# Reading a nanobody's interface with a RelE toxin

The starting design is a nanobody of 113 residues, modelled against the bacterial addiction module toxin RelE. RelE toxins are best known for cutting messenger RNA on the ribosome. The structures and the outcomes below are all computational: each outcome reflects how good the interface is predicted to be, and no experiment backs any of them.

Target sequence: MPSLEKLLAKFSKEERETIKPLIELIVSLNWNSLDIKKLKGHQILFRVRKGNIRIIFSKEKKDIFILAIDRRNESTYKL

Starting design: QVQLVESGGGLVQPGRSLRLSCAASGYTLSNAYMAWYRQAPGKQRELVASITRSGRTNYADSVKGRFTISRDNGKNTVYLQMNSLKPEDTAVYYCNVFQGLYWGQGTQVTVSS

Predicted structure:
């Protein structure tokens, strides 16, 4: 399981300030304001999008793990 | 704003015990993924123990059977009970939440005769 330090290393300070609130909402199960989608072919995988930022995470029961954070011009994360 | 404050570190002799605490403010930890990491001088920071939202625990092989992570949601605090301490456990111990989104400033544990 990757650390958020590693996942965020490629992002600027300003980008991280955009990403941190999204992560907080995801892990707190406060999803109403999120552009969130369940990934096709995967029971436990979801994607959140904001601007050029995409966050991939898993949810098994109530346990959430952030798996990837990418920009729009990077390859779409596929599992 | 989330703040994590570690406490309970100190200088102890080998074989003794310490209990570390990580108290959170600005966020309710009741359902958070929490972890303890440590970093010894000249080494990379390593995972020591973690506890998931559902309460599942995981431990580094080097501490299994000696260390126990636990959470008291009523006190908004996560603990690391460290028994049978060895000189190799000497490090700064950090807690974090949300896979390292927020970190404490660390507490020093020194095990030396």
């Amino acid at each position: 399981m990757p650390s958020l330090e590693k996942l965020l290393a490629k992002f600027s300070k300003e980008e991280r300030e955009t990403i941190k609130p999204l992560i907080e909402l995801i892990v707190s199960l406060n999803w109403n304001s999120l552009d969130i989608k369940k990934l096709k072919g995967h029971q436990i995988l979801f994607r959140v999008r904001k601007g050029n930022i995409r966050i991939i995470f898993s949810k098994e029961k109530k346990d959430i793990f952030i798996l990837a954070i990418d920009r729009r011009n990077e390859s779409t994360y596929k599992l | 704003q989330v703040q994590l404050v570690e406490s309970g570190g100190g200088l102890v002799q080998p074989g003794r015990s310490l209990r570390l605490s990580c108290a959170a403010s600005g966020y309710t930890l009741s359902n958070a993924y929490m972890a303890w990491y440590r970093q010894a001088p000249g080494k990379q920071r390593e995972l020591v123990a973690s506890i998931t939202r559902s309460g599942r625990t995981n431990y580094a092989d080097s501490v299994k059977g000696r260390f126990t992570i636990s959470r008291d949601n009523g006190k908004n605090t996560v603990y690391l009970q460290m028994n049978s301490l060895k000189p190799e456990d000497t490090a700064v111990y950090y807690c974090n939440v949300f896979q390292g989104l927020y970190w404490g400033q660390g507490t020093q544990v020194t095990v030396s005769s």

Numbering is sequential along each chain. The nanobody sits on a target surface built from helix residues (L4, E5, K20, I23, E24, V27), strand residues (D63 to I66) and the loop residues M1, P2 and K62. In CDR3, F98 covers E24 and V27, while L101 fills a patch formed by L4, K20 and I23. Between them, Q99 packs among M1, L4, F65 and I66, its side chain hydrogen-bonding to the backbones of P2 and I66 and its backbone pairing with that of L4. Y102 bonds to E24. In CDR2, T52, R53 and S54 gather around D63. Y33 in CDR1 touches M1 and F65, and framework R45 forms a salt bridge with E5.

## 1. R56->H + Q99->F + Y102->T

This candidate is strongly disfavored by the calculation against the starting design, which remained the running best. The model found no reliable placement, so its new contacts cannot be read. Phenylalanine cannot replace the side-chain hydrogen bonds of Q99, and threonine lacks the ring that Y102 laid on E24. Either may have hurt; R56 had only grazed D63.

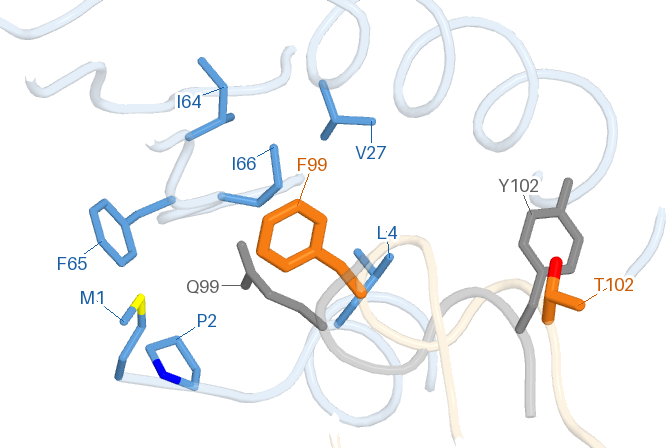
Close-up of Q99->F and Y102->T, with old side chains gray, new ones orange and target residues, including M1, L4, F65 and I66, blue. Each close-up shows one of several predicted models, with close polar atoms joined by dashes; the discussion ignores those that don't recur across predictions.

## 2. Q99->Y + L101->M

Again the calculation strongly disfavors the pair, and the running best was kept. No trustworthy pose emerged. Tyrosine does carry a polar group, but it is much bulkier than glutamine, and probably fits poorly where Q99 sat between L4 and F65. The share owed to L101->M, on the L4, K20 and I23 patch, is unknown.

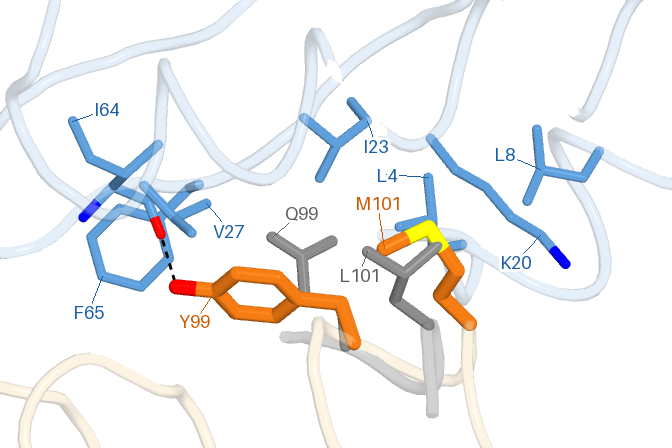
Close-up of Q99->Y and L101->M near target residues L4, K20, I23 and F65.

## 3. R53->L + S54->N + L101->M

The three substitutions together are disfavored by the calculation, so none was carried forward. This time the contacts are legible. M101 kept L4, K20 and I23 and added E24. L53 held K62 and its backbone bond to D63, but lost the arginine side chain's bond to the backbone of V27 and its packing on the target's L29. N54 kept a side-chain bond to D63 while losing its backbone bond there and its touch on K62. The lost polar contacts in CDR2 are the likelier cost.

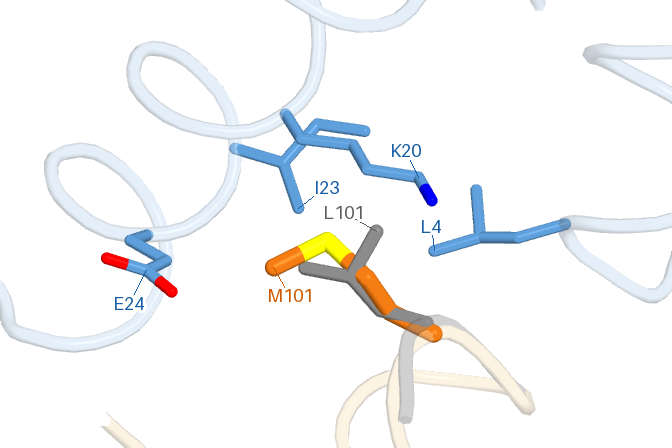
Close-up of L101->M beside target residues L4, K20, I23 and E24.

## 4. R53->E + F98->L + Y102->W

Disfavored by the calculation, this candidate left the running best in place. Its pose was too uncertain to interpret. One plausible problem is charge: glutamate brings a negative group close to the target's D63, where arginine had been positive. The changes to F98, over V27, and Y102, on E24, cannot be judged separately.

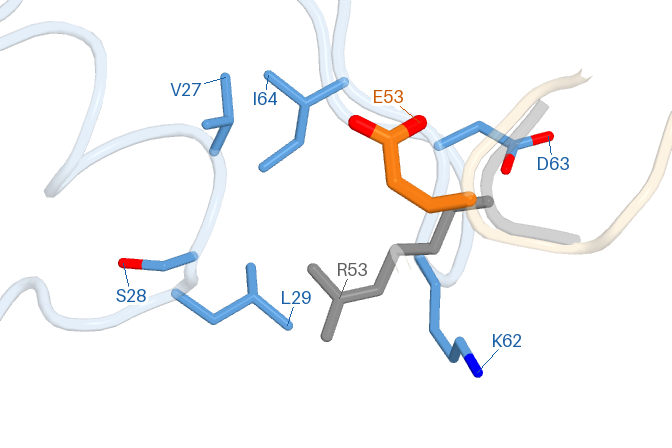
Close-up of R53->E near target residues V27, K62 and D63.

## 5. Y27->F + R53->Q + Q99->N

The calculation disfavors this combination too, and the running best stood. Q53 exchanged the bond to V27's backbone for one to I64's, and kept its own backbone bond to D63. N99 held on to P2 and L4 through hydrogen bonds but lost the bond to I66 and all its packing on M1, L4, F65 and I66. Asparagine is shorter than glutamine, which probably explains that lost reach. F27 gave up only a faint touch on S28.

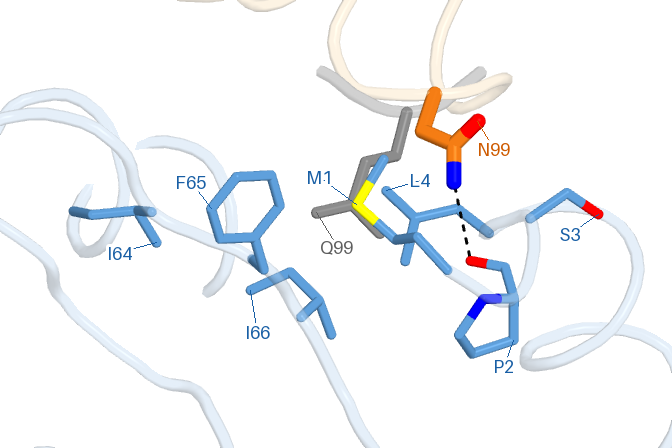
Close-up of Q99->N among target residues M1, P2, L4, F65 and I66.

## 6. T52->G + S54->Y + F98->Y

Strongly disfavored by the calculation, these substitutions were dropped. The model could not place the candidate dependably. T52 had both packed on D63 and hydrogen-bonded to it; glycine has no side chain to do either, a likely part of the loss. Y54 adds bulk and Y98 a hydroxyl, with effects that cannot be separated out.

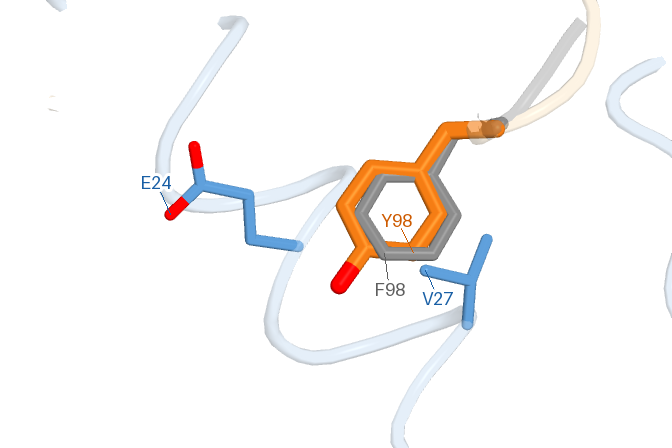
Close-up of F98->Y beside target residues E24 and V27.

## 7. R53->K + S54->G + L101->F

The running best survived once more, as this trio is strongly disfavored by the calculation. With no dependable pose, the old contacts are the only guide. Glycine removes the S54 side chain that bonded to D63, and phenylalanine is bulkier than the leucine on L4, K20 and I23. Both are reasonable suspects. Lysine kept the positive charge at 53, which was not enough to save the candidate.

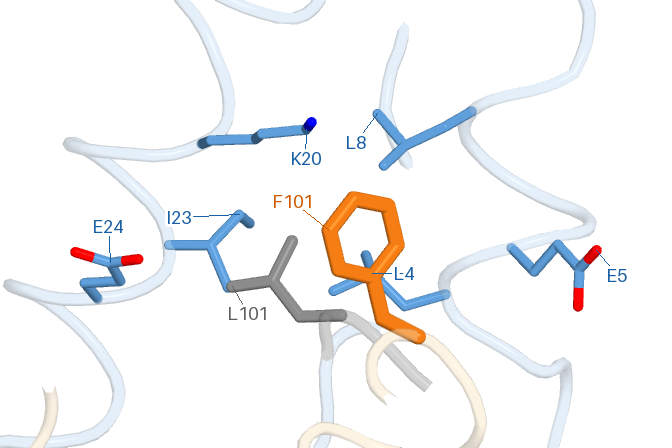
Close-up of L101->F near target residues L4, K20, I23 and E24.

## 8. Y33->P + R56->S + F98->L

This candidate is favored by the calculation and became the running best, carrying all three substitutions forward. P33 moved from M1 and F65 to V27. L98 kept V27 but released E24, S56 had no steady contact, and the unchanged R53 gained packing on S28. The contacts do not explain the gain, since they shifted without growing in number.

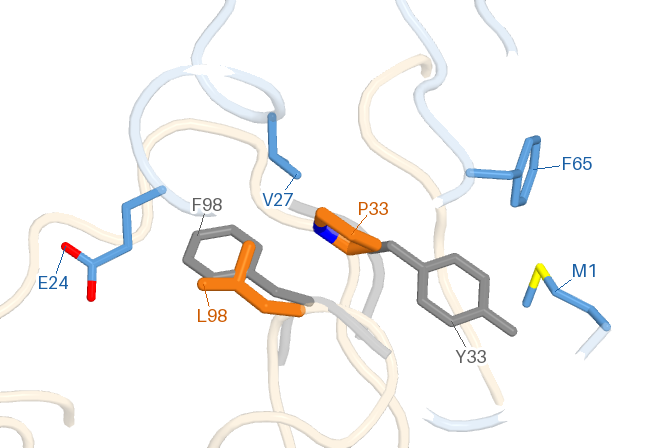
Close-up of Y33->P and F98->L near target residues M1, E24, V27 and F65.

## 9. L29->A + N31->S

Both substitutions were carried forward, the pair being favored by the calculation over the running best. Neither original side chain had a steady contact. A29 merely grazed S28, S31 touched nothing consistently, and R53 lost its packing on the target's own L29. Nothing at the interface accounts for the improvement.

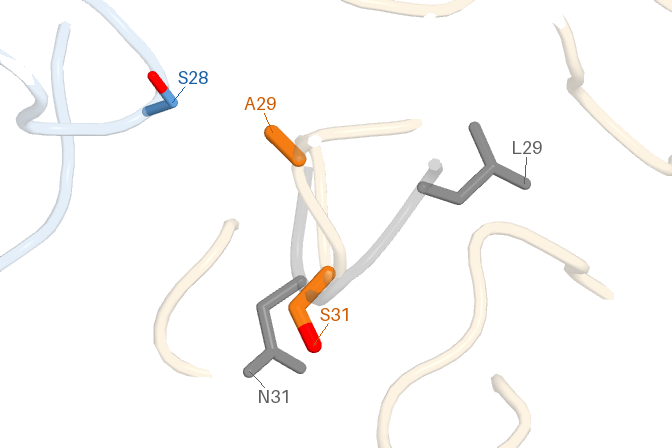
Close-up of L29->A and N31->S near target residue S28, with the old binder laid onto the new pose.

## 10. Y27->E + T28->A + P33->I

Compared with the new running best, this candidate is disfavored by the calculation and was set aside. I33 packed on M1 and F65, leaving V27. A28 packed on E24, and S31 gained a side-chain bond to V27's backbone. Against that, R53 lost S28, L101 lost I23 and Y102 lost K20. The weakened CDR3 contacts may outweigh the gains.

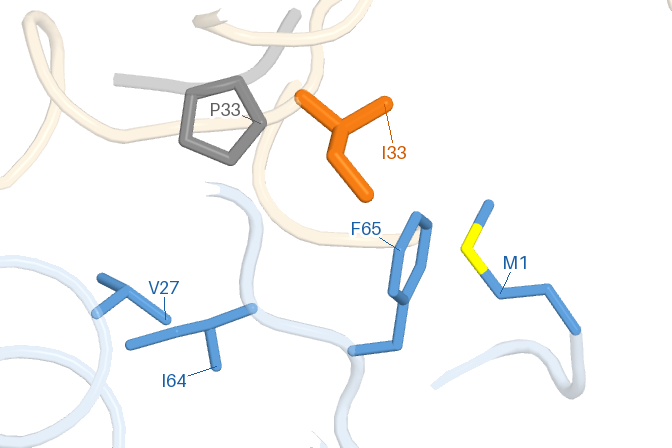
Close-up of P33->I near target residues M1, V27, I64 and F65.

## 11. T28->A + P33->I

Without the glutamate at 27, the other two substitutions are strongly disfavored by the calculation, so Y27->E was not needed for a loss. The running best was unchanged. I33 packed on M1 instead of V27, and Y102 again lost K20. R53 recovered its side-chain bond to V27's backbone and its packing on L29, yet this did not compensate. A28 made no steady contact, so I33 is the more likely culprit.

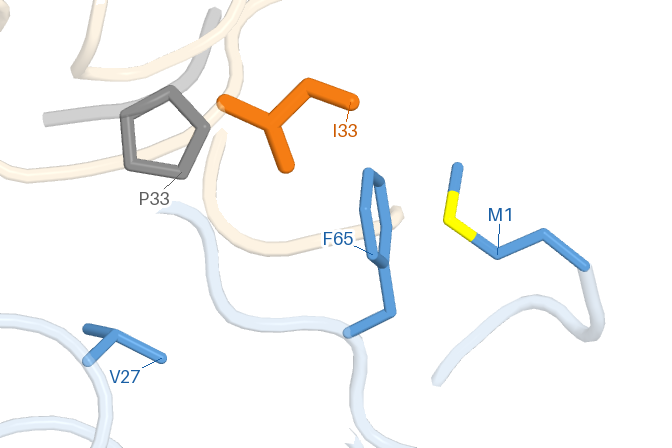
Close-up of P33->I near target residues M1, V27 and F65.

## 12. T28->A + R53->T + L98->I

Here the calculation favors the candidate, and all three substitutions joined the running best. T53 gave up S28 but kept K62 and the backbone bond to D63, a bond that does not depend on a long side chain. I98 stayed on V27, and A28 touched nothing steadily. That T28->A appears here strengthens the suspicion against I33. Which change helped is not resolved.

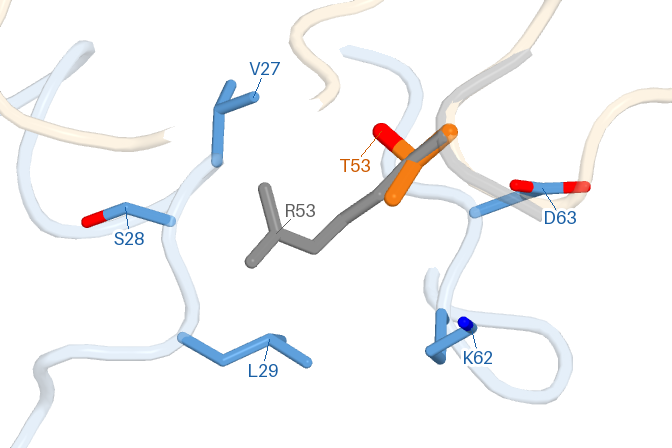
Close-up of R53->T near target residues V27, S28, K62 and D63.

## 13. Y27->K + Q99->M + G100->R

Strongly disfavored by the calculation, this candidate changed nothing in the running best, and its pose could not be trusted. Methionine is flexible and fairly close to glutamine in size, but it lacks the amide that bonded to the backbones of P2 and I66, which probably mattered. Y27 had packed on E24, and G100 had lightly touched L4 and E5; their replacements may have contributed.

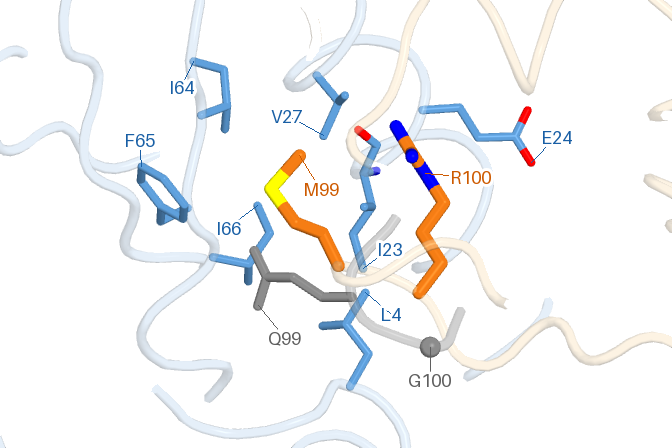
Close-up of Q99->M and G100->R near target residues L4, E24, F65 and I66, with the variant laid onto the earlier design's pose.

## 14. Y27->S + S54->G + I98->V

The calculation strongly disfavors this trio, and the running best held. V98 kept V27 and even added L4, so its contacts show no deficit. S27 lost E24, P33 lost V27, and G54 only brushed D63, where serine had bonded through both side chain and backbone. The missing bonds to D63 are a likely cost, though Y27->S may share the blame.

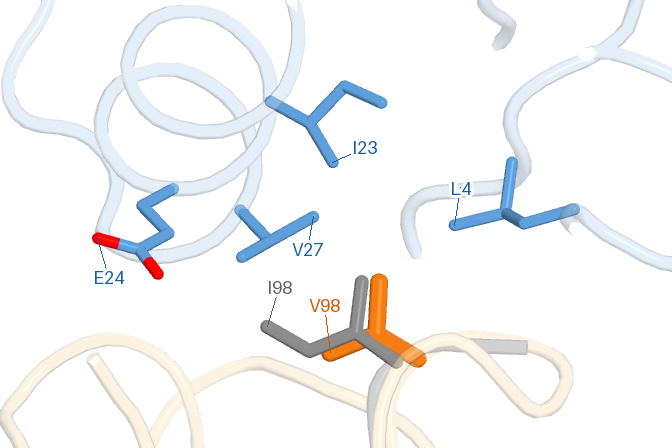
Close-up of I98->V near target residues L4, E24 and V27.

## 15. S56->N + I98->F

This pair is neither favored nor disfavored by the calculation, and the running best was retained. N56 gained a side-chain bond to D63, and F98 spread over E24 as well as V27. In exchange, Y27 lost E24 and Q99 lost F65. Gains and losses seem roughly to cancel.

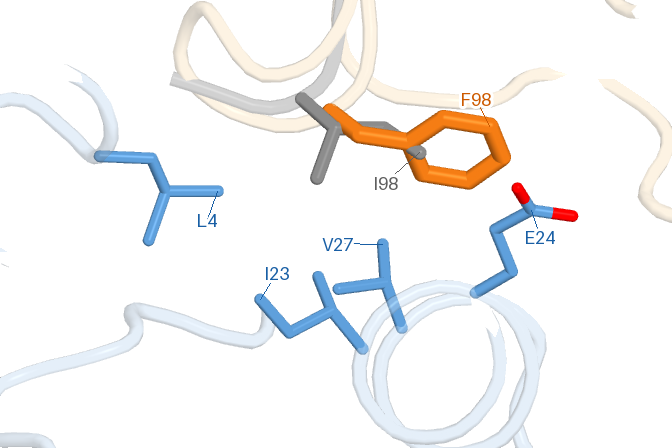
Close-up of I98->F near target residues L4, I23, E24 and V27.

## 16. Y27->R + G100->K

Strongly disfavored by the calculation, the pair was not adopted, and no dependable pose was found. Positive charges near E24 and E5 might look attractive on paper, yet they did not rescue the candidate. The long side chain replacing glycine at 100 may simply have crowded the interface.

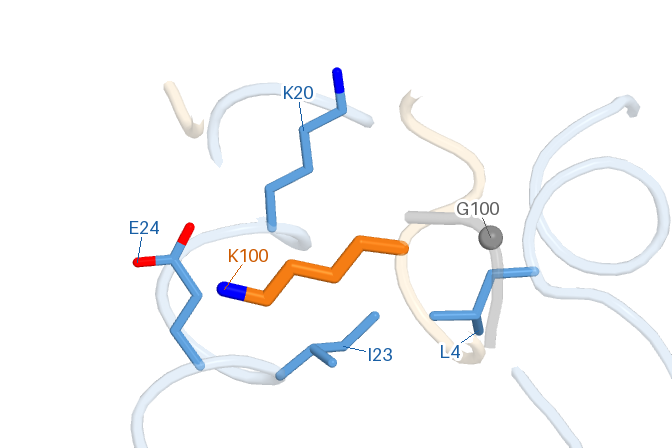
Close-up of G100->K near target residues L4, K20, I23 and E24, with the variant laid onto the earlier design's pose.

## The overall best

The candidate from trial 12 finished as the best, strongly favored by the calculation over the starting design, with moderate confidence in its predicted interface. It carries T28->A, L29->A, N31->S, Y33->P, R53->T, R56->S and F98->I.

Final design: QVQLVESGGGLVQPGRSLRLSCAASGYAASSAPMAWYRQAPGKQRELVASITTSGSTNYADSVKGRFTISRDNGKNTVYLQMNSLKPEDTAVYYCNVIQGLYWGQGTQVTVSS

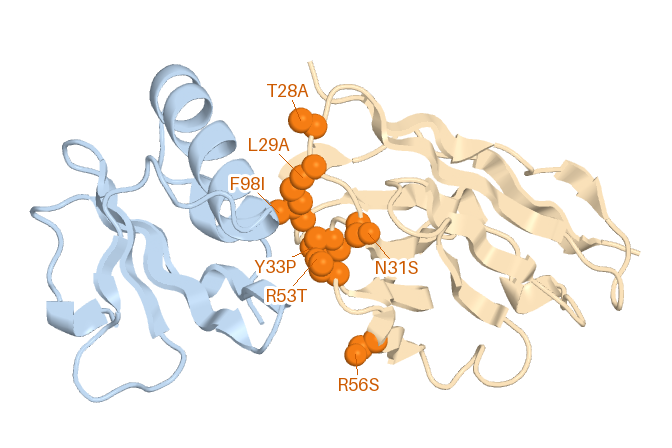
The whole final complex, target pale blue and binder pale orange, with side chains that differ from the start shown as orange spheres.

## What this target wants from a binder

The predictions favor keeping glutamine at 99, long enough to reach P2 and I66 and polar enough to bond to their backbones. F, Y, N and M all appeared in losing candidates, though always in company. Beside it, G100 is best left small: both R and K coincided with strong losses.

Around D63, the predictions favor small, polar side chains: threonine at 52 and serine at 54. Position 53 can be shortened to threonine while its backbone still bonds to D63; L, E, Q and K all came in losing combinations.

Over V27, position 98 wants a hydrophobic side chain. Leucine and isoleucine each arrived in favored candidates and phenylalanine in a neutral one, though leucine and valine also appeared in losing company. Proline at 33 is preferred to isoleucine, which lost twice. Y27 and Y102 are best kept as tyrosines facing E24, and L101 as the greasy contact with L4 and I23, although none of these was tested alone. The salt bridge from R45 to E5 was never varied, so its worth remains an assumption.